# Reading the interface between CheW and a helical minibinder

Target sequence: MSESGALIKEIEDDSVWLQYLTFHLDSDILGVELKEIKEVLEVKELTILPRTPDYMRGVTNLRGQLIPVIDLKSKFGMGLTEFTIDTCVIIVEITVNDEIMSVGALVDSVRGVVEFTQSAIDPAPKMGSSIDVRFILGMGKHDNEFFSILDIPALFTIEELSAGEAMGPVSSQIN

Starting binder sequence: DEEEEDEEIFRAFRRLFEEMREIKEYFKKNGLEEELEFIRRRRFEAYNEYLRFYERYERRRRQ

Here is the predicted structure of the unmutated complex.
Amino acid sequence: MSESGALIKEIEDDSVWLQYLTFHLDSDILGVELKEIKEVLEVKELTILPRTPDYMRGVTNLRGQLIPVIDLKSKFGMGLTEFTIDTCVIIVEITVNDEIMSVGALVDSVRGVVEFTQSAIDPAPKMGSSIDVRFILGMGKHDNEFFSILDIPALFTIEELSAGEAMGPVSSQIN
Amino acid sequence: DEEEEDEEIFRAFRRLFEEMREIKEYFKKNGLEEELEFIRRRRFEAYNEYLRFYERYERRRRQ
Repeated sequence: MSESGALIKEIEDDSVWLQYLTFHLDSDILGVELKEIKEVLEVKELTILPRTPDYMRGVTNLRGQLIPVIDLKSKFGMGLTEFTIDTCVIIVEITVNDEIMSVGALVDSVRGVVEFTQSAIDPAPKMGSSIDVRFILGMGKHDNEFFSILDIPALFTIEELSAGEAMGPVSSQIN
Repeated sequence: DEEEEDEEIFRAFRRLFEEMREIKEYFKKNGLEEELEFIRRRRFEAYNEYLRFYERYERRRRQ
């Protein structure tokens, strides 16, 4: 009942609801809008890419597509993610130069899902985060916990997104 | 109505994720390795079912 009550109140104030998958990087809680997420995978086996930064943990094969896996904690300067039973890869899709590209975000654990209206999101995080504010769209609050909403398109570089294609000779298109 | 049905489904998923996380923690604390692997796979399946439901919901909403 409690979730329905909160949802009903938000509908009365705003008609647009956004859904977020929340996850942990150490003690920090972050979120990614569901529309950007393709799949959530367990961490099984990553093929290591030589001569790449430490935060490039390798590639994984998803239905024949080689997808680069980026260690979010490492990318944010928080250290390398330890593989545990909770560790997972969140596959997101990003449009770059009119091409849809996939990348895996390696995280400590999936926490859950939450929903908000757009007006309930603070668009300008100011302080208290070690994560570069260019990667943050805003702050959400749920059950007295705050979480940072990631700007997925801003987070990954073309070089990072292309790492799987460089390995993948589905690169018949390269020739 | 269709909006009420969607709200019930969203709520059911949120409740499911909460319960599965609690069960996972119980198995983890008690060293129940086979049960832990089972619940882990079911949690991934549930999250991906949620993503597919969300995709259908968004498609209907944007029509």

The target was the chemotaxis protein CheW from Alteromonadales, and the binder was a 63-residue minibinder. The site lay mostly on CheW's strands, where Leu21, Val40, Val110 and Val113 offered a hydrophobic surface, joined by Leu34 from a helix and Ile85 from a loop. The target's Glu42, Asp86 and Glu115 added negative charge. Two binder helices lay against this site.

All structures and binding outcomes here were predicted from models of the complex, not measured. Each mutant was built on and compared with the parent sequence, meaning the best design up to that point.

## The first helix and the acidic side chains

The first mutant changed binder Arg14 to Lys. The arginine had rested on target Val113 and formed a salt bridge with Glu115. The model suggested that affinity stayed about where it was, so the parent sequence was retained. Lysine kept the Val113 contact without the bridge, hinting that the bridge contributed little.

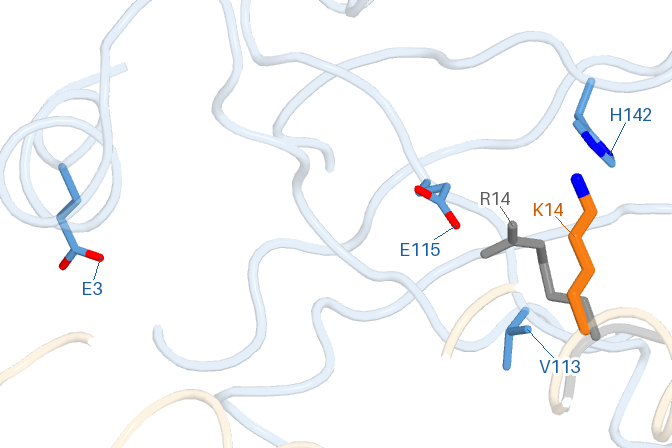
Binder Arg14 to Lys near target Val113 and Glu115, with the old side chain in gray, the new one in orange and target residues in blue. Throughout, dashed lines are the polar contacts of just the one model drawn; some don't hold up in repeat predictions, and the text doesn't count them.

Next, binder Arg14 to Val was paired with Lys24 to Gly, replacing the salt-bridge partners of target Glu115 and Asp86. Predicted affinity decreased relative to the parent sequence. Valine only grazed target Val113, glycine made no lasting contact, and binder Arg40 stopped packing against target Glu42. Lost contacts or glycine's tendency to loosen helices could have been responsible, but neither substitution was tested alone.

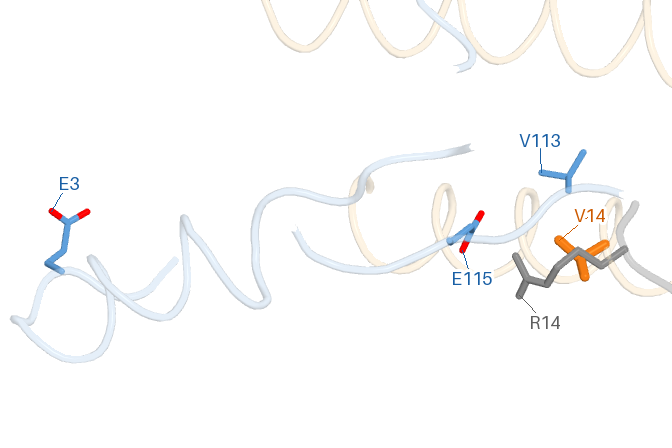
Binder Arg14 to Val, with target Glu3, Val113 and Glu115.

## The second helix along Glu42 and Ile85

Binder Arg40 to Met came with Phe44 to Lys. The arginine had bridged to target Glu42 and leaned on Ile85, while the phenylalanine covered target Val40, Leu41, Glu42 and Cys88. Once both substitutions were made, the binder was expected to grip far more loosely. It could not be placed reliably on the target. Putting a charge on a largely hydrophobic patch while removing a salt bridge was a plausible cause.

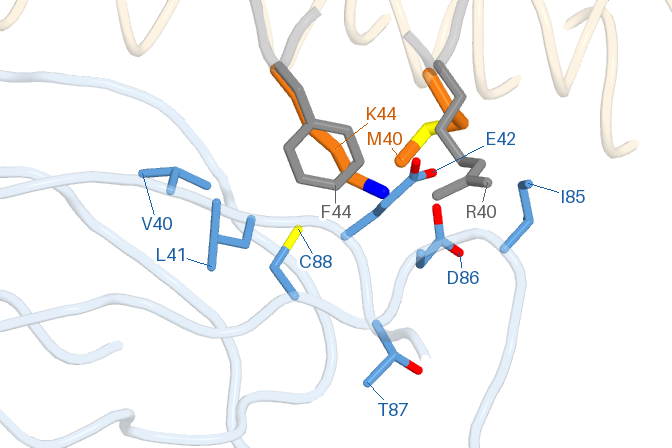
Binder Arg40 to Met and Phe44 to Lys, with target Val40, Leu41, Glu42, Ile85 and Cys88.

Binder Glu37 to Ala removed a negative charge that had sat close to target Glu42. The computed verdict was essentially unchanged binding. Alanine brushed target Ile85, binder Tyr50 gained packing on target Gln19, and binder Arg40 lost its packing on Glu42. Any relief from repulsion was apparently small or offset.

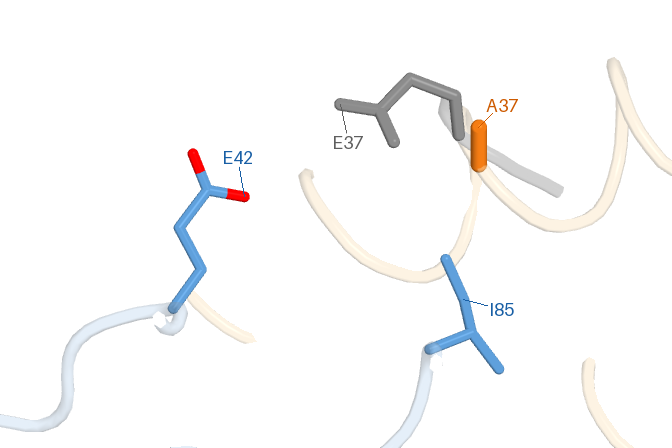
Binder Glu37 to Ala, with target Glu42 and Ile85.

Binder Glu37 to Val replaced the same neighbor of target Glu42 with a branched hydrophobic residue. This mutant was predicted to bind about as readily as before. Valine also made only glancing contact with target Ile85, suggesting that a short side chain had little to reach from here.

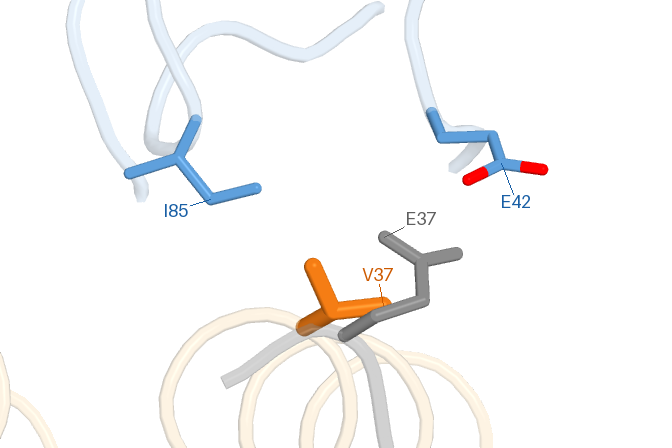
Binder Glu37 to Val, with target Glu42 and Ile85.

Another mutant combined binder Leu36 to Pro with Tyr47 to Phe. The leucine had lain against target Ile85, and the tyrosine against target Leu21, Val110 and Gly112. The model put affinity lower than before. Phenylalanine kept those contacts and added target Val113, but proline let go of Ile85. Nearby, binder Glu34 met Ile85 and binder Glu35 approached the like charge of target Asp86. Proline, which disrupts helices, was the likelier culprit, though the pairing left that open.

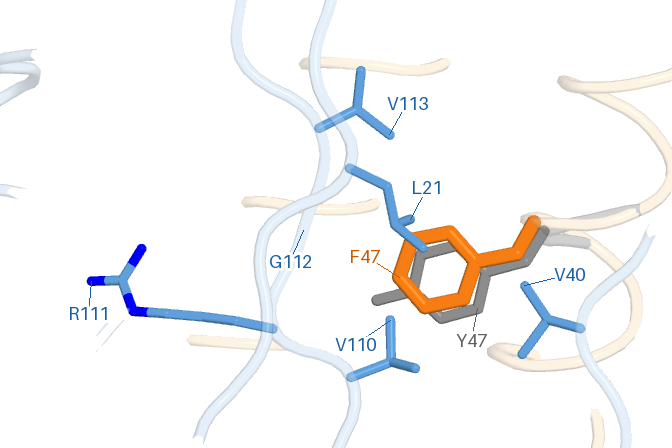
Binder Tyr47 to Phe, with target Leu21, Val110, Gly112 and Val113.

## The edge near Glu115

Binder Arg11 to Met altered a first-helix residue with no consistent target contact. Predicted affinity roughly matched that of the parent sequence. Methionine found no partner either, which probably explained the indifference.

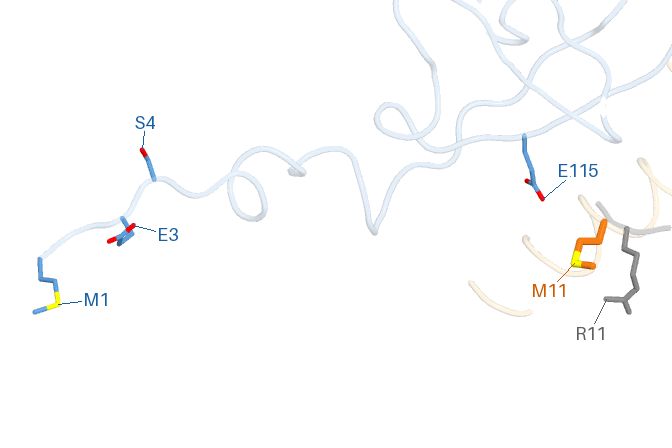
Binder Arg11 to Met, with target Met1, Glu3, Ser4 and Glu115.

Binder Arg14 to Glu reversed the charge of the residue touching target Val113 and Glu115. With this substitution, the binder was expected to hold on about as tightly. Glutamate still lay on Val113 despite the like charge nearby. Binder Tyr47 gained contact with target Val40, while binder Tyr50 lost its hydrogen bond to target Gln19. As with lysine, reaching Val113 seemed to matter more than charge.

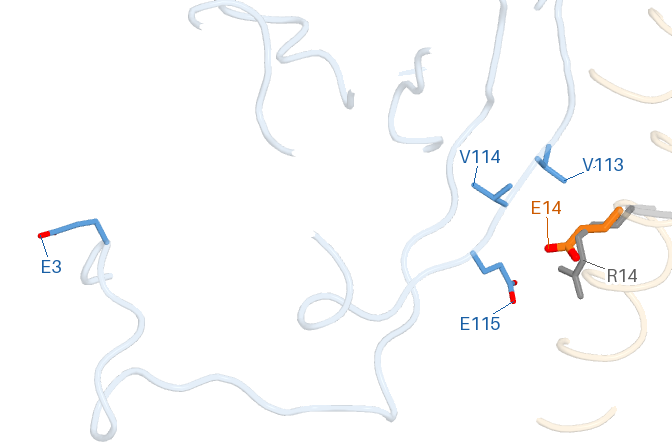
Binder Arg14 to Glu, with target Val113, Val114 and Glu115.

## The hydrophobic surface around Val40

Binder Leu51 to Tyr changed a second-helix residue nestled among target Leu34, Ile37 and Glu39. The predicted verdict was greatly reduced binding. No dependable bound arrangement emerged, leaving no contacts to explain the loss. The site may not have accommodated tyrosine's length or its polar hydroxyl.

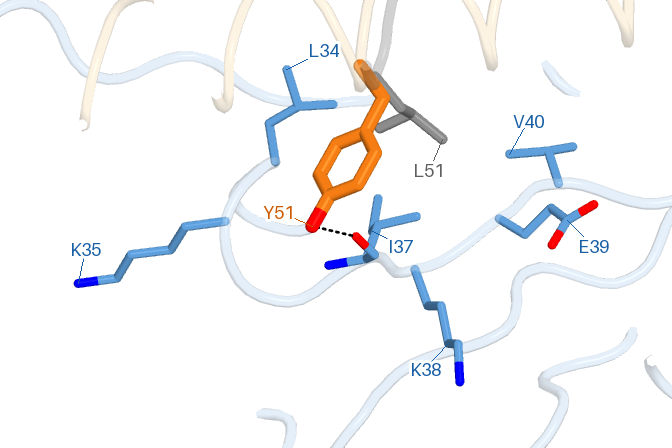
Binder Leu51 to Tyr, with target Leu34, Ile37, Glu39 and Val40.

Binder Leu51 to Trp presented those same target residues with a double ring. This mutant was predicted to bind far less readily. Its placement was again uncertain, perhaps because the ring was too bulky for the space.

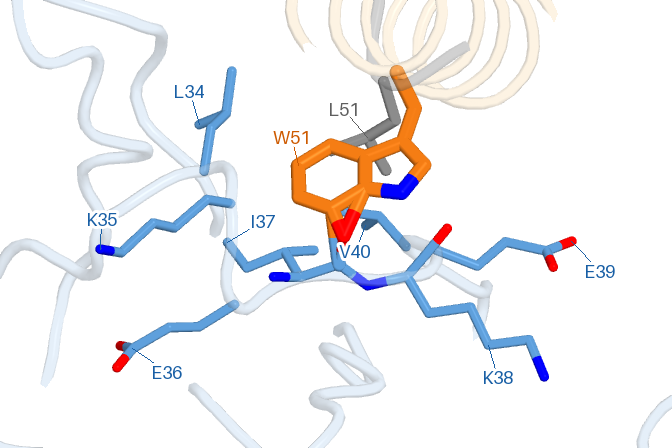
Binder Leu51 to Trp, with target Leu34, Ile37, Glu39 and Val40.

Binder Phe44 to Trp enlarged the ring lying over target Val40, Leu41, Glu42 and Cys88. The model suggested higher affinity, and this mutant became the parent sequence. Tryptophan traded target Leu41 for Val110, and binder Tyr50 gained packing on target Gln19. The broader ring probably spanned this hydrophobic patch more fully.

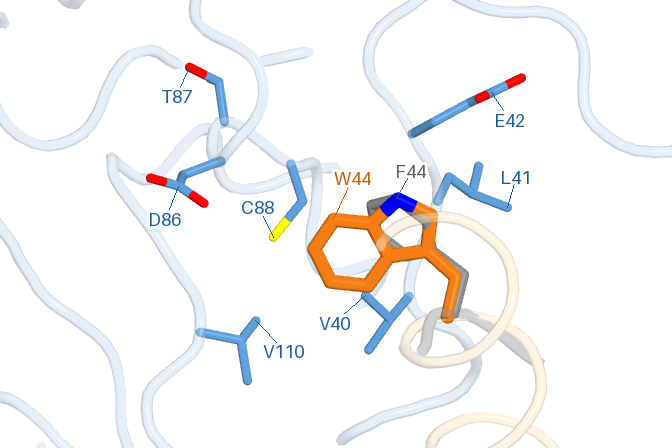
Binder Phe44 to Trp, with target Val40, Leu41, Glu42, Cys88 and Val110.

Binder Tyr47 to His changed the ring that now covered target Leu21, Val110, Gly112 and Val113. Computed affinity fell far below that of the parent sequence. The model gave no trustworthy position for the binder. A smaller, more polar ring was probably a poor match for this nonpolar surface.

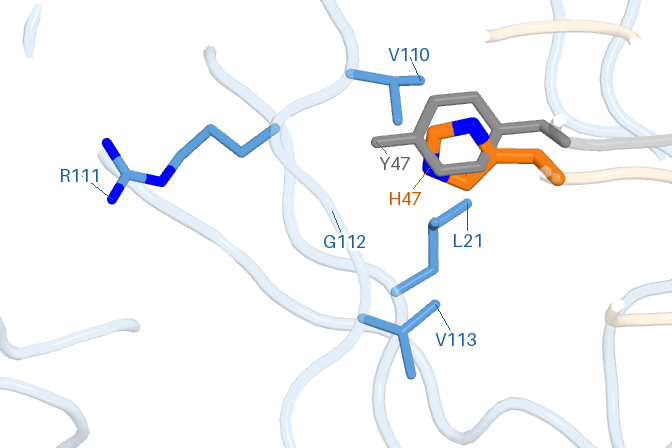
Binder Tyr47 to His, with target Leu21, Val110, Gly112 and Val113.

## The rim and the Ile85 loop

Binder Arg21 to Ile was combined with Glu37 to Gln. Each old residue had been near a like charge, target Arg111 and Glu42 respectively. With both replaced, the expected grip was far looser. Isoleucine scarcely reached Arg111, glutamine settled on target Ile85, and binder Arg14 lost its packing on target Val113. Earlier tolerance at position 37 cast suspicion on position 21, but the contacts did not clearly explain so large a drop.

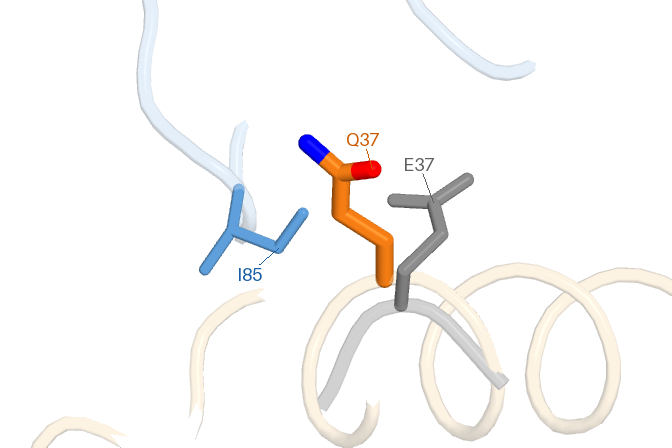
Binder Glu37 to Gln, with target Ile85.

Binder Glu7 to Gln and Met20 to Leu changed first-helix residues that had no persistent contact with CheW. The computed verdict was improved binding, and both substitutions joined the parent sequence. Glutamine just brushed target Glu115, while leucine stayed off the interface. Less negative charge near Glu115 or better packing within the binder might have helped, but the contacts gave neither substitution clear credit.

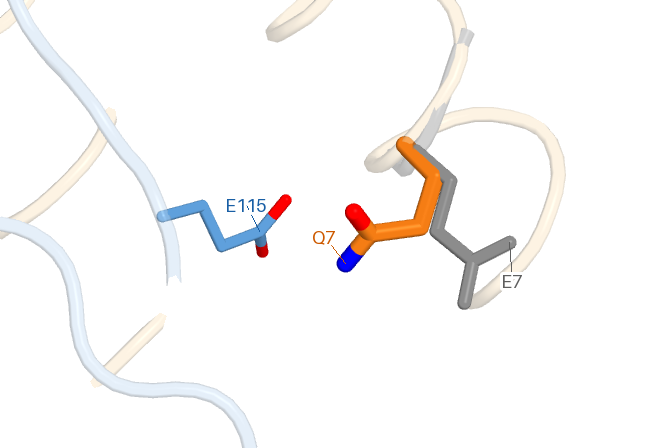
Binder Glu7 to Gln, with target Glu115.

Binder Arg43 to His replaced a second-helix residue that had lightly touched target Asp86 and Val110. The mutant was predicted to bind less readily. Histidine kept neither contact. The arginine may have supplied a useful positive charge near Asp86 even without a salt bridge.

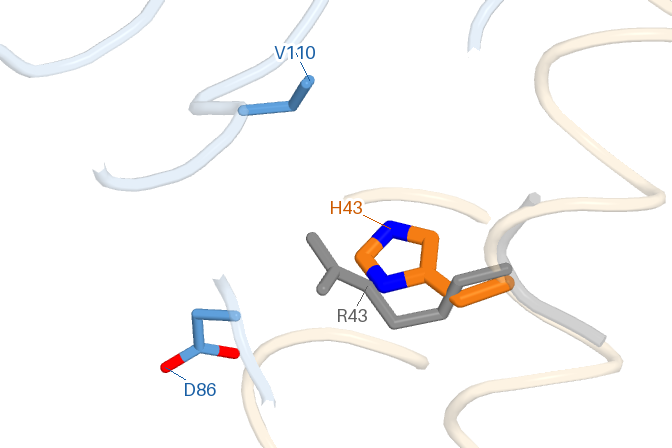
Binder Arg43 to His, with target Asp86 and Val110.

Binder Leu36 to Ala shortened the side chain resting on target Ile85. The model indicated much lower affinity. Alanine hardly reached Ile85, and a new hydrogen bond from binder Arg40 to that residue's backbone did not compensate. Leucine's hydrophobic bulk probably secured the helix against this loop.

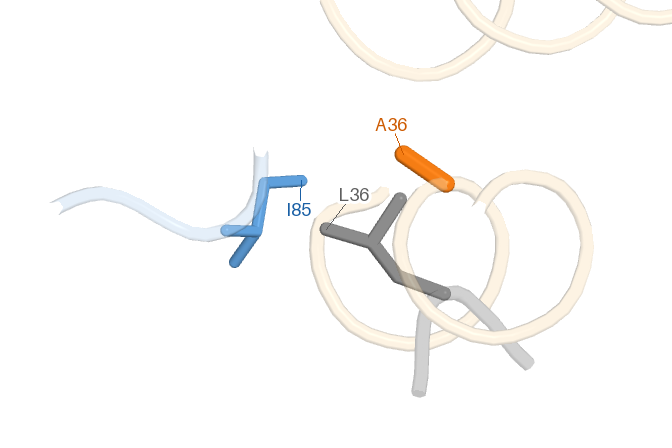
Binder Leu36 to Ala, with target Ile85.

Binder Phe13 to Leu, at a position with no regular target contact, was then paired with Leu36 to Ala, at the contact with target Ile85. Predicted affinity decreased sharply relative to the parent sequence. Alanine again only skimmed Ile85. Binder Trp44 shifted from target Val110 to Leu41, and binder Tyr47 lost target Leu21 and Gly112. Since the alanine alone had been so costly, the effect at position 13 remained unclear.

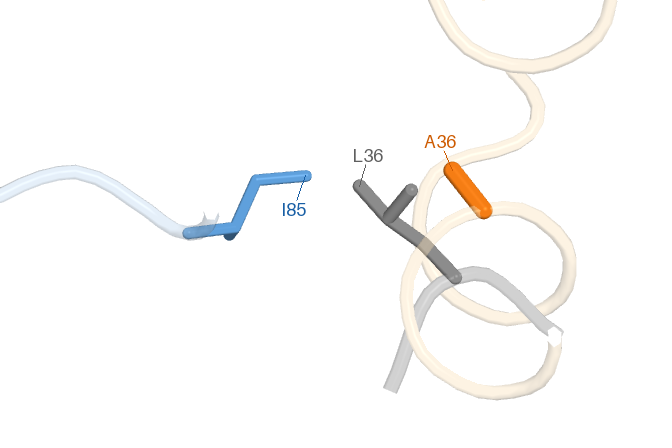
Binder Leu36 to Ala in the double mutant, with target Ile85.

## The surface around Leu21

Binder Leu51 to Phe revisited the position facing target Leu34, Ile37 and Glu39. Once it was made, the binder was expected to grip more tightly, and the substitution was carried forward. Phenylalanine kept those contacts and added target Leu21 and Val40, while binder Asn48 gained packing on Glu39. The ring plausibly filled the space without tyrosine's hydroxyl or tryptophan's bulk, although those two had been tried in an earlier parent sequence.

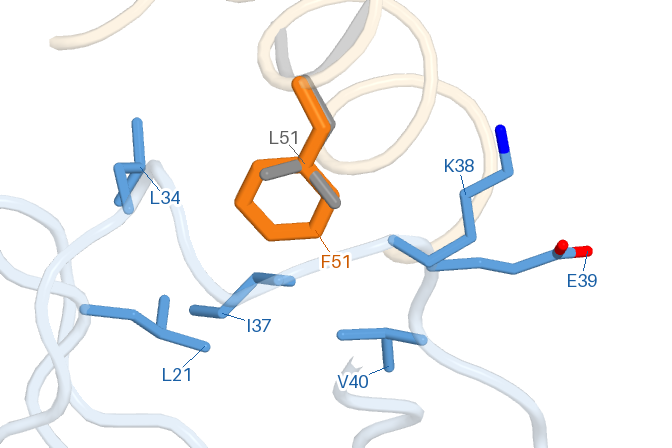
Binder Leu51 to Phe, with target Leu21, Leu34, Ile37, Glu39 and Val40.

Binder Tyr47 to Ile put a branched side chain in place of the ring on target Leu21, Val110, Gly112 and Val113. The modeled verdict was greatly reduced binding. Isoleucine retained only Val110, and the binder shifted. Its Phe10 and Arg14 gained contacts, but its Lys28, Leu36 and Trp44 parted from target Asp86, Ile85 and Val110 respectively. Together with the histidine result, this suggested that the position needed a broad, flat, largely nonpolar ring.

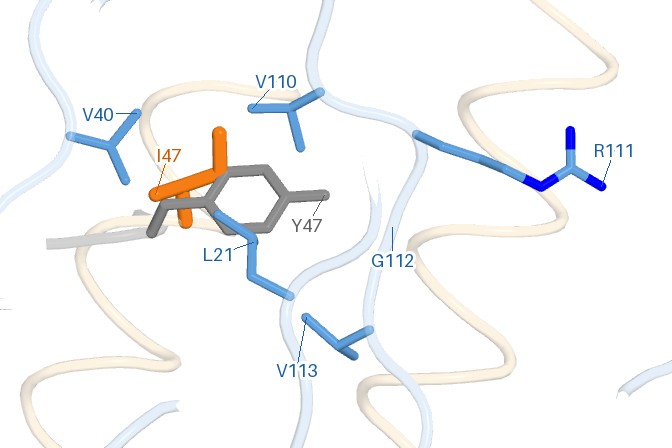
Binder Tyr47 to Ile, with target Leu21, Val110, Gly112 and Val113.

## The whole interface

The best design carried Glu7 to Gln, Met20 to Leu, Phe44 to Trp and Leu51 to Phe. It was predicted to bind far better than the starting design, with a confidently modeled interface.

Final binder sequence: DEEEEDQEIFRAFRRLFEELREIKEYFKKNGLEEELEFIRRRRWEAYNEYFRFYERYERRRRQ

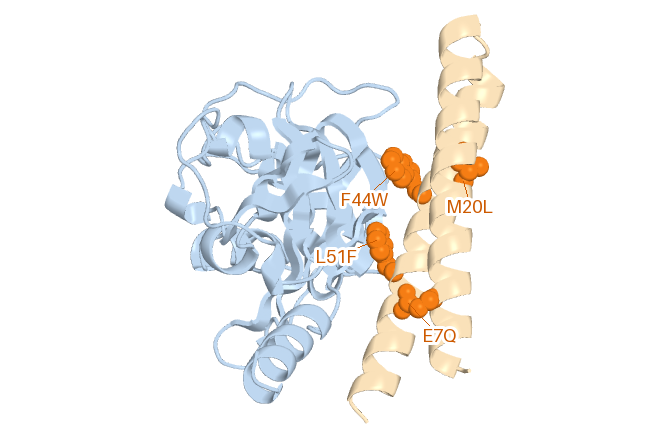
The final complex, with CheW in pale blue, the binder in pale orange and side chains that differ from the start as orange spheres.

The predictions favored a second helix with side chains closely fitted to CheW's hydrophobic surface. On the binder, that meant tryptophan at 44, a tyrosine-sized ring at 47, phenylalanine at 51, and leucine at 36 against target Ile85. Binder Phe17, Asn48, Tyr50 and Tyr54 also lined the interface but were never varied. Around this core, the favored design kept binder Lys24, Lys28, Arg40 and Arg43 near target Asp86 and Glu42, while position 14 accepted long side chains of either charge.

The predictions argued against histidine or isoleucine at binder position 47, tyrosine or tryptophan at 51, alanine at 36 and histidine at 43. Glycine at 24, proline at 36, isoleucine at 21 and lysine at 44 were also suspect, though each appeared only in a double mutant. The clearest predicted gains came from aromatic rings sized to reach more of the target's hydrophobic surface.